# Designing a minibinder against a DUF2691 family protein

The target was a DUF2691 family protein from Eubacteriales, possibly just one domain of it.

Target sequence: MKTYSIHSGLSKGRSIKSGWLVPADYDFWEPLVTYFIRKCTHFRIDCWIGETTAIERAKVHGENLDLGVNNMKAFTGEITDQFISELIHDPFDDEGKIKWFSIFLIKDDRILFSSEHYGSEFSASDLDEEDVEFVRSVMPVDFYLHVYDMDDYHETNF

Starting binder: MTENQKRLVDWYIEQGVLLAKYEKLDKEEAKSEVFDYAWDHLKDMFDKEELRDYLESRGFYKLNQ

In silico complex, binder last:
């Protein structure tokens, strides 16, 4: 059975105060995240140290993961109904962007889906054709979408 | 670096490898692209010397650096 990976990044959007480019709207967020979170058991959230509200919300759902640095906080935990509800229905901050800088959804200690840079860059692994077609159907034209057929990439090692 | 830190860096290496192959870069260009990809995502989260050393230990480095 063929497997795929995808990478999607924002080509056009709006700038926030920190200078990051984020989507002008997040209509894709709920269907995209709902689809992948069902496949996973654990999460990791990374926040910049000054993002006080984002950090407090992450602490509700997970335990601090010591990164050994002083400018980031990370949190990891099990995906619960409360986490799913917040990620799907209350993911935004007062700037209207996803409140968490990076979100990783994990199964069997492996990242299967990532939302990065406040939802402006996405990756997913271990996909079949149905998964790829789903992603094509929900990602807006503001995002480029690269689809990697893992059989084609298997033979070009570095 | 801790094992958790290495796992995160390895994730970005994996994503960078896919990108380099998608762009059909030659081997040396690919190693540099992978380095840049991981670096751009992680340089503000890690000690920069530790991050560079780990990436280089995995075989990824900037051309002409």

All structures and changes in binding here were predicted, not measured.

## Contacts along the two helices

Trial 1 combined W11M and K21H in the binder's first helix. W11 had packed against target I111, S114 and S123, and K21 against target Y153, T156 and F158. Predicted target engagement fell. No reliable pose emerged, so neither swap could be singled out.

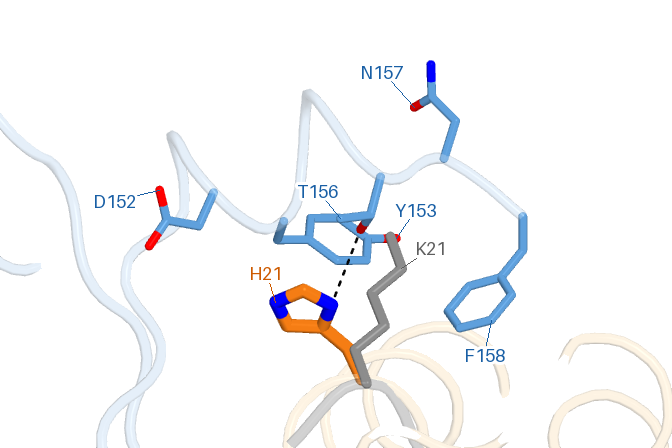
K21H near target Y153, T156 and F158, with the old side chain gray, the new one orange and target residues blue. Here and below, any dashes link polar atoms that lie close in one sampled model; the text follows the consensus of the predictions, so the two can differ.

Trial 2 was Q5V, replacing a glutamine that hydrogen-bonded to the backbone of target L67. Given this swap, the binder was expected to bind about the same. Valine rested against L67 instead, perhaps trading a polar contact for an equally useful nonpolar one. The starting design remained the parent.

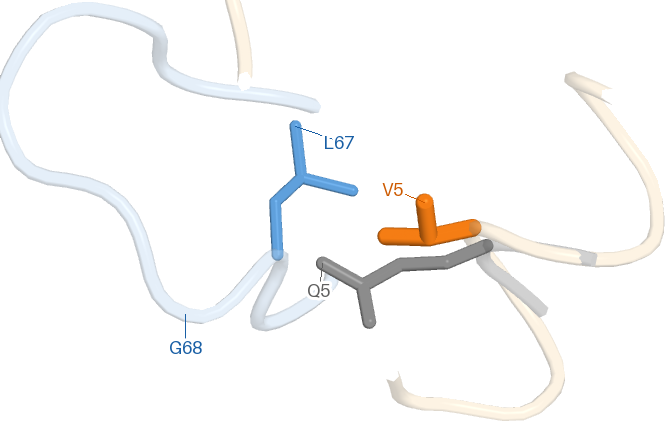
Q5V beside target L67 and G68.

Trial 3 paired W11Y, at the target's I111 patch, with D44G in helix 2. D44 had touched target W48 and hydrogen-bonded through its backbone to N71. The bottom line was unchanged predicted binding, and neither was kept. Y11 packed against target F104 and I111. Glycine lost W48 but retained the backbone bond, which needs no side chain.

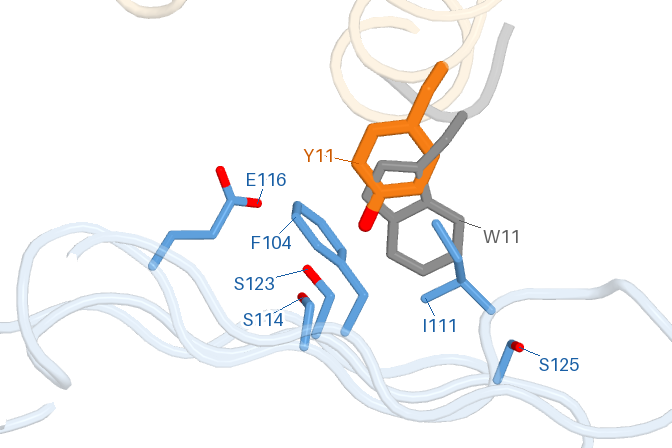
W11Y among target F104, I111 and S114.

Trial 4 tried A20I and Y22R. A20 had only grazed target F158, while Y22 lay against target H146 and Y148. Modelled engagement dropped, with no trustworthy pose. A charge may have suited that aromatic patch poorly, though the bulkier isoleucine could also have been responsible.

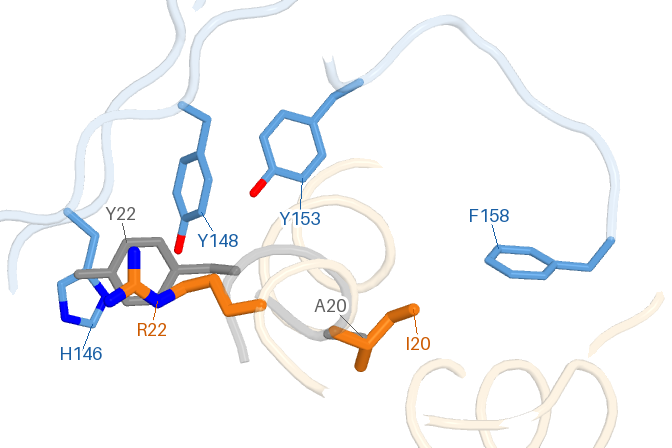
Y22R and A20I near target H146, Y148 and F158.

Trial 5 combined V17M and F46Y. V17 had packed against target F158, and F46, in the loop after helix 2, had brushed target V69. With these swaps, the binder was predicted to bind worse. The pose was too uncertain to show why.

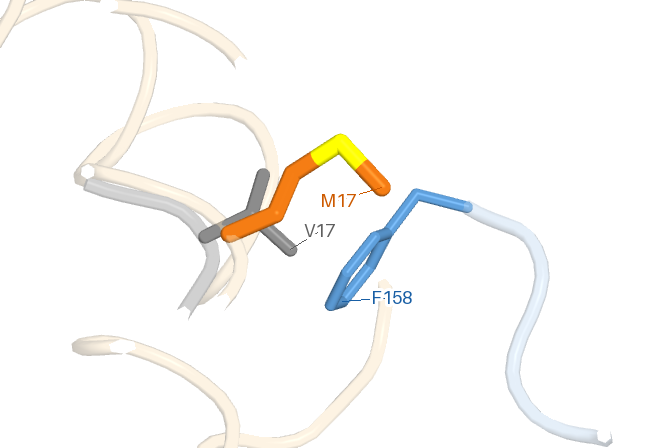
V17M next to target F158.

Trial 6 made L18V and Y37L. L18 had sat against target Y148 and M150, while Y37 touched target H7 and hydrogen-bonded to E121. The upshot was poorer predicted binding, without a dependable pose. Valine has less reach and leucine lacks a hydroxyl, so either could have cost a contact.

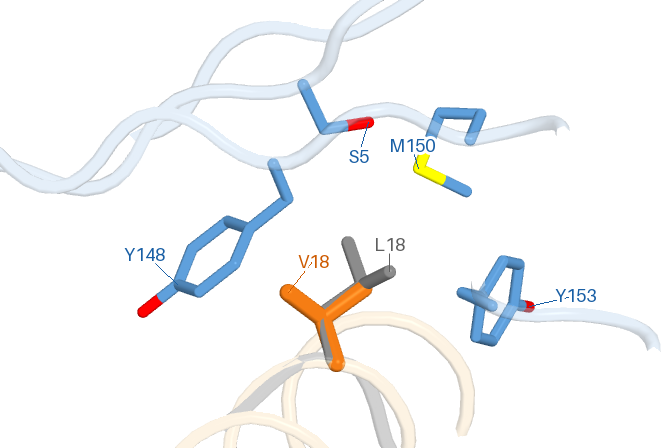
L18V facing target Y148 and M150.

## The aromatic residues of helix 1

Trial 7 paired N4T with W11Y. N4 had touched target L65, and W11 covered target I111, S114 and S123. Predicted engagement rose sharply, making this the new parent. T4 stayed against L65, while Y11 packed against I111 and hydrogen-bonded to S114. Tyrosine plausibly suited this partly greasy, partly polar patch, but W11Y had brought no gain alongside D44G, so the credit belonged to the pair.

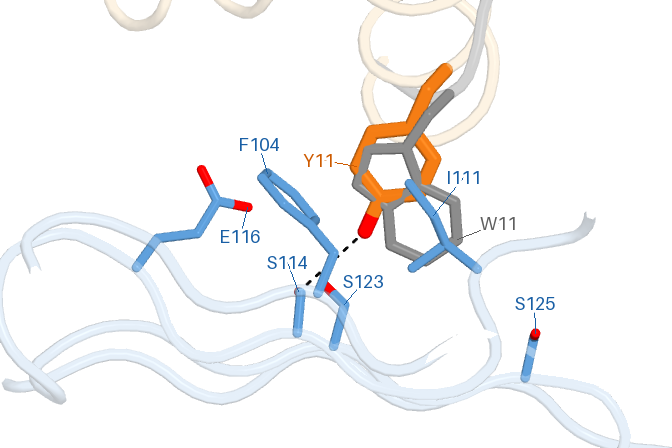
W11Y beside target I111, S114 and S123.

Trial 8 tried Y12N and Y22W. Y12 had both packed against and hydrogen-bonded to target E116, and Y22 rested on target H146 and Y148. So changed, the binder was expected to bind far worse. No convincing pose remained. Losing the ring at 12 or crowding the site at 22 might have explained it.

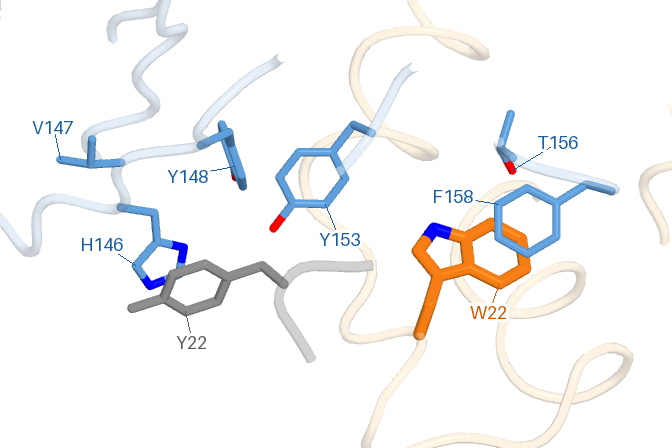
Y22W laid onto the parent's pose, near target H146 and Y148.

Trial 9 combined Y22M, at the same patch, with K27E in helix 2, where lysine had barely reached target N157. On balance, predicted binding was unaffected, and the parent stayed. M22 still packed against target H146 and Y148, suggesting that a flexible nonpolar chain could stand in for the ring. E27 only skimmed target F158.

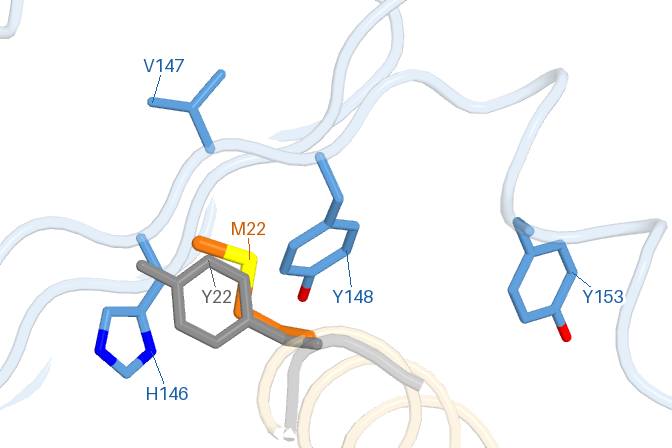
Y22M against target H146 and Y148.

## Around target E116 and the neighboring strands

Trial 10 was Q15R, in helix 1, where glutamine had hydrogen-bonded to target S123. Computed engagement improved, and the swap was carried forward. R15 kept that bond, packed against S123 and formed salt bridges with target E116 and E121. Placing a long, positive side chain between those acids probably outweighed the loss of binder Y37's hydrogen bonds to target H7 and E121.

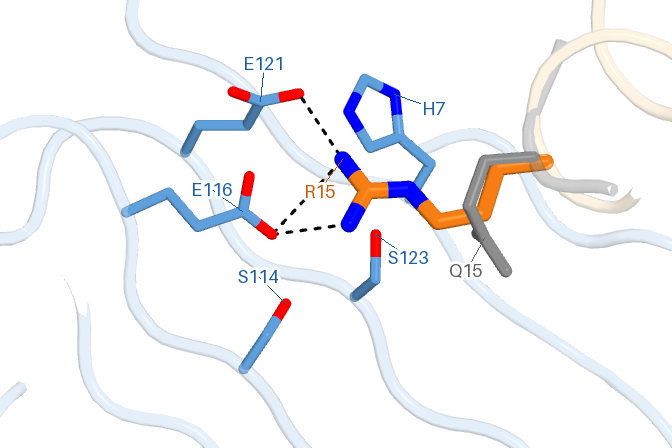
Q15R among target E116, E121 and S123.

Trial 11 made Y22F and K31Y. Y22 had lain on target H146 and Y148, and K31, in helix 2, had hardly touched target F158. With this pair, the binder was predicted to bind no differently, so neither was retained. F22 preserved the packing, suggesting the hydroxyl was dispensable. Y31 settled against F158 without evident benefit.

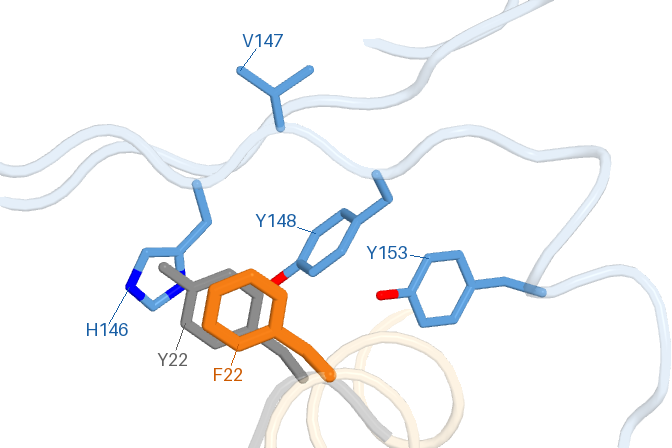
Y22F against target H146 and Y148.

Trial 12 was Y12K, removing the ring and hydroxyl that had met target E116. The result was much poorer predicted binding. K12 formed a salt bridge with E116, but binder R15 lost its bridges to E116 and E121. The lysine likely competed for an acid that already had a partner, while also giving up the ring's packing.

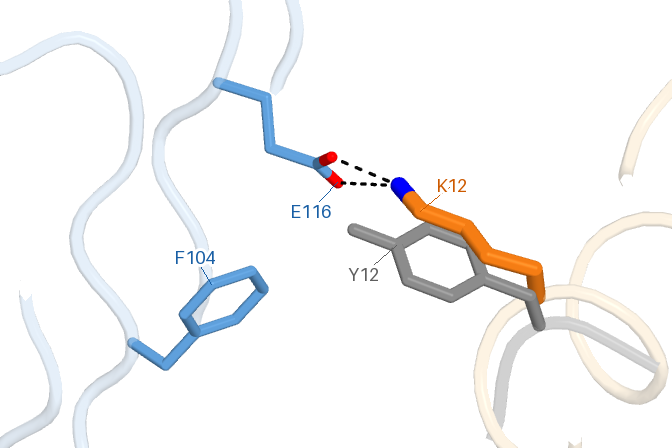
Y12K near target F104 and E116.

Trial 13 was Y11I. In the parent, Y11 packed against target F104 and I111 and hydrogen-bonded to S114. Modelled engagement fell steeply. Isoleucine barely reached I111, and binder R15 lost its bridge to target E121. A short, branched chain apparently could not fill the site, however hydrophobic it was.

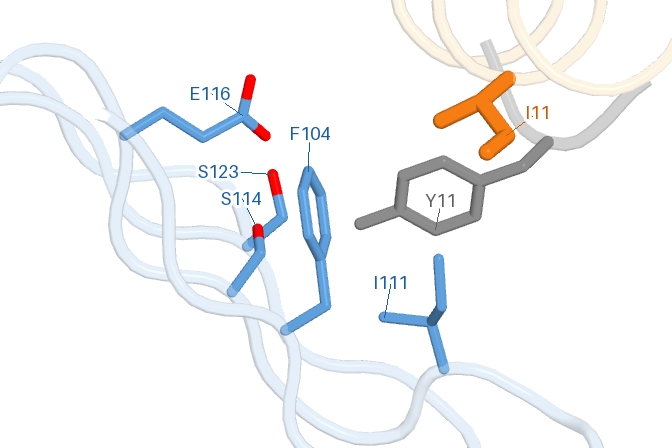
Y11I facing target F104, I111 and S114.

Trial 14 paired L8I with Y12F. L8 had only lightly touched target R44 and I111, while Y12 packed against and hydrogen-bonded to target E116. Given both swaps, the binder was expected to bind better, and it became the parent. I8 grazed target R44 and L67, and F12 kept the packing without the bond. The contacts did not explain the gain, but suggested that the ring mattered more than its hydroxyl.

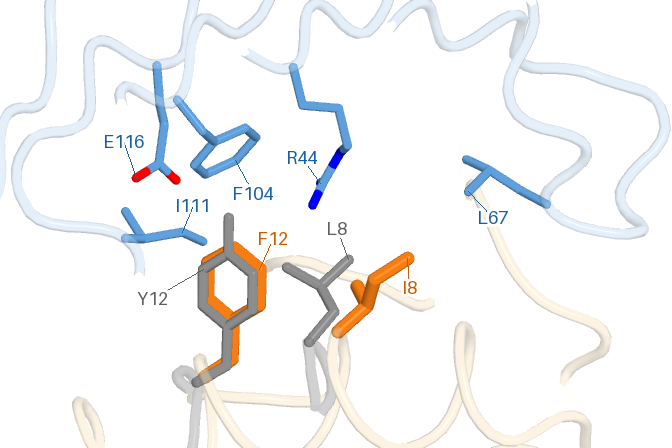
Y12F and L8I near target R44, L67 and E116.

Trial 15 combined Q5V and F12Y. Q5 had hydrogen-bonded to the backbone of target L67, and F12 rested on target E116. The bottom line was improved predicted binding, and both were kept. V5 just brushed L67, Y12 regained its bond to E116, and binder M45 picked up target W48. The restored bond may have helped, but neither swap was isolated in this parent.

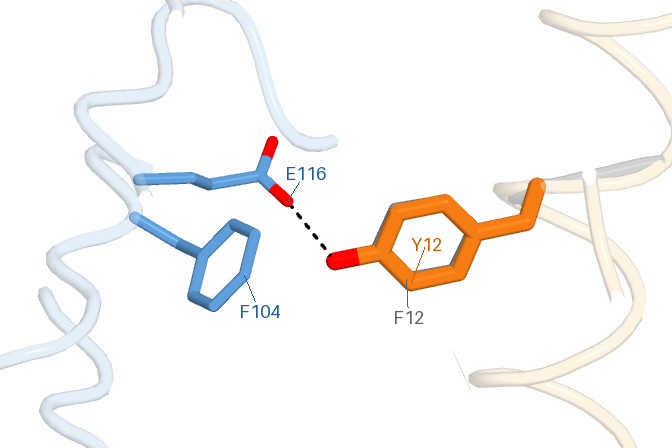
F12Y beside target F104 and E116.

## Helix 1 and the loop after helix 2

Trial 16 tried Y11R and F46L. Y11 had held target F104, I111 and S114, and F46 now packed against target V69. Predicted engagement was greatly reduced. R11 kept those partners, adding a hydrogen bond to target S123 and a salt bridge with E116. However, L46 scarcely reached V69, and binder T4 and M45 lost target L65 and W48, respectively. The added polar contacts apparently could not make up for lost packing, though either swap might have been at fault.

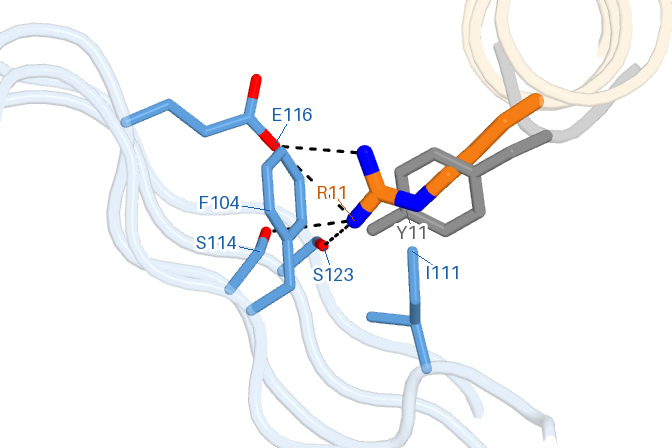
Y11R among target F104, I111, S114 and E116.

Trial 17 made I8Y and L18V. I8 had come to rest against target R44, and L18 against target Y148 and M150. With these changes, the binder was predicted to bind worse. Y8 touched target R44, D46 and L67, hydrogen-bonding to D46, and V18 kept leucine's partners. Yet binder Y11, R15 and Y22 lost contacts with target S114, S123 and H146, respectively, hinting that the helix had shifted.

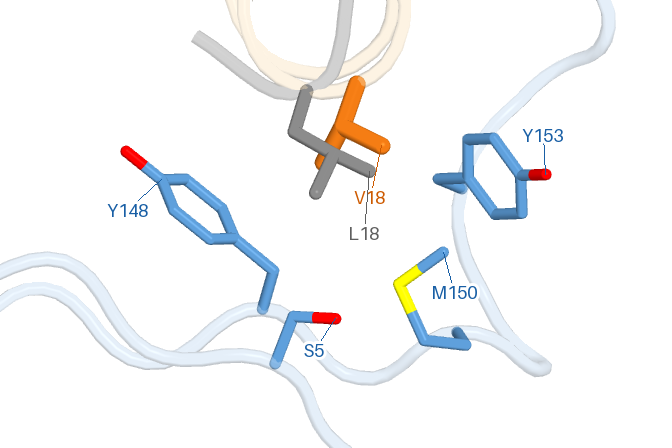
L18V near target Y148, M150 and Y153.

Trial 18 paired L18M with F46E, changing the residues that lay against target Y148 and M150 and against target V69. The upshot was far poorer predicted binding. M18 additionally reached target D152 and Y153, while E46 left V69 for a salt bridge with target R44. Binder M45 lost target W48, and H41 stopped packing against E121. A charge in the loop may have unsettled helix 2, although methionine could not be ruled out.

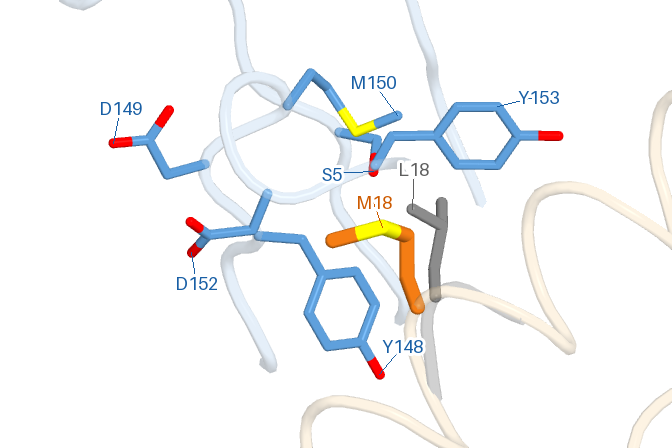
L18M among target Y148, M150, D152 and Y153.

## The interface as a whole

The best design came from trial 15 and carried N4T, Q5V, L8I, W11Y and Q15R. It was predicted to bind far better than the start, with a confidently modelled interface.

Final binder: MTETVKRIVDYYIERGVLLAKYEKLDKEEAKSEVFDYAWDHLKDMFDKEELRDYLESRGFYKLNQ

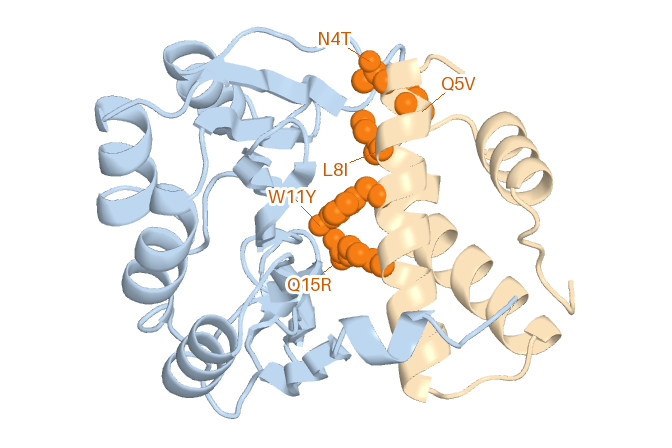
The final complex, with the target pale blue, the binder pale orange and side chains that differ from the start as orange spheres.

The predictions favored a first helix anchored by binder positions 11, 12 and 15. That meant tyrosine at 11 for target F104, I111 and S114, an aromatic ring at 12 against E116, and arginine at 15 bridging E116 and E121. Modest side chains served at binder positions 4, 5 and 8, near target L65, L67 and R44.

Further along, the favored design kept binder V17 against target F158 and L18 against Y148 and M150. Position 22 accepted tyrosine, phenylalanine or methionine over target H146 and Y148. Binder H41 met target E121, while M45 and F46 covered target W48, M72 and V69.

The clearest things to avoid were isoleucine at 11 and lysine at 12. Replacing L18 or F46, or putting arginine or tryptophan at 22, also accompanied weaker predicted binding, though only in paired swaps. Overall, the predictions favored new contacts that left the central packing and R15's salt bridges intact.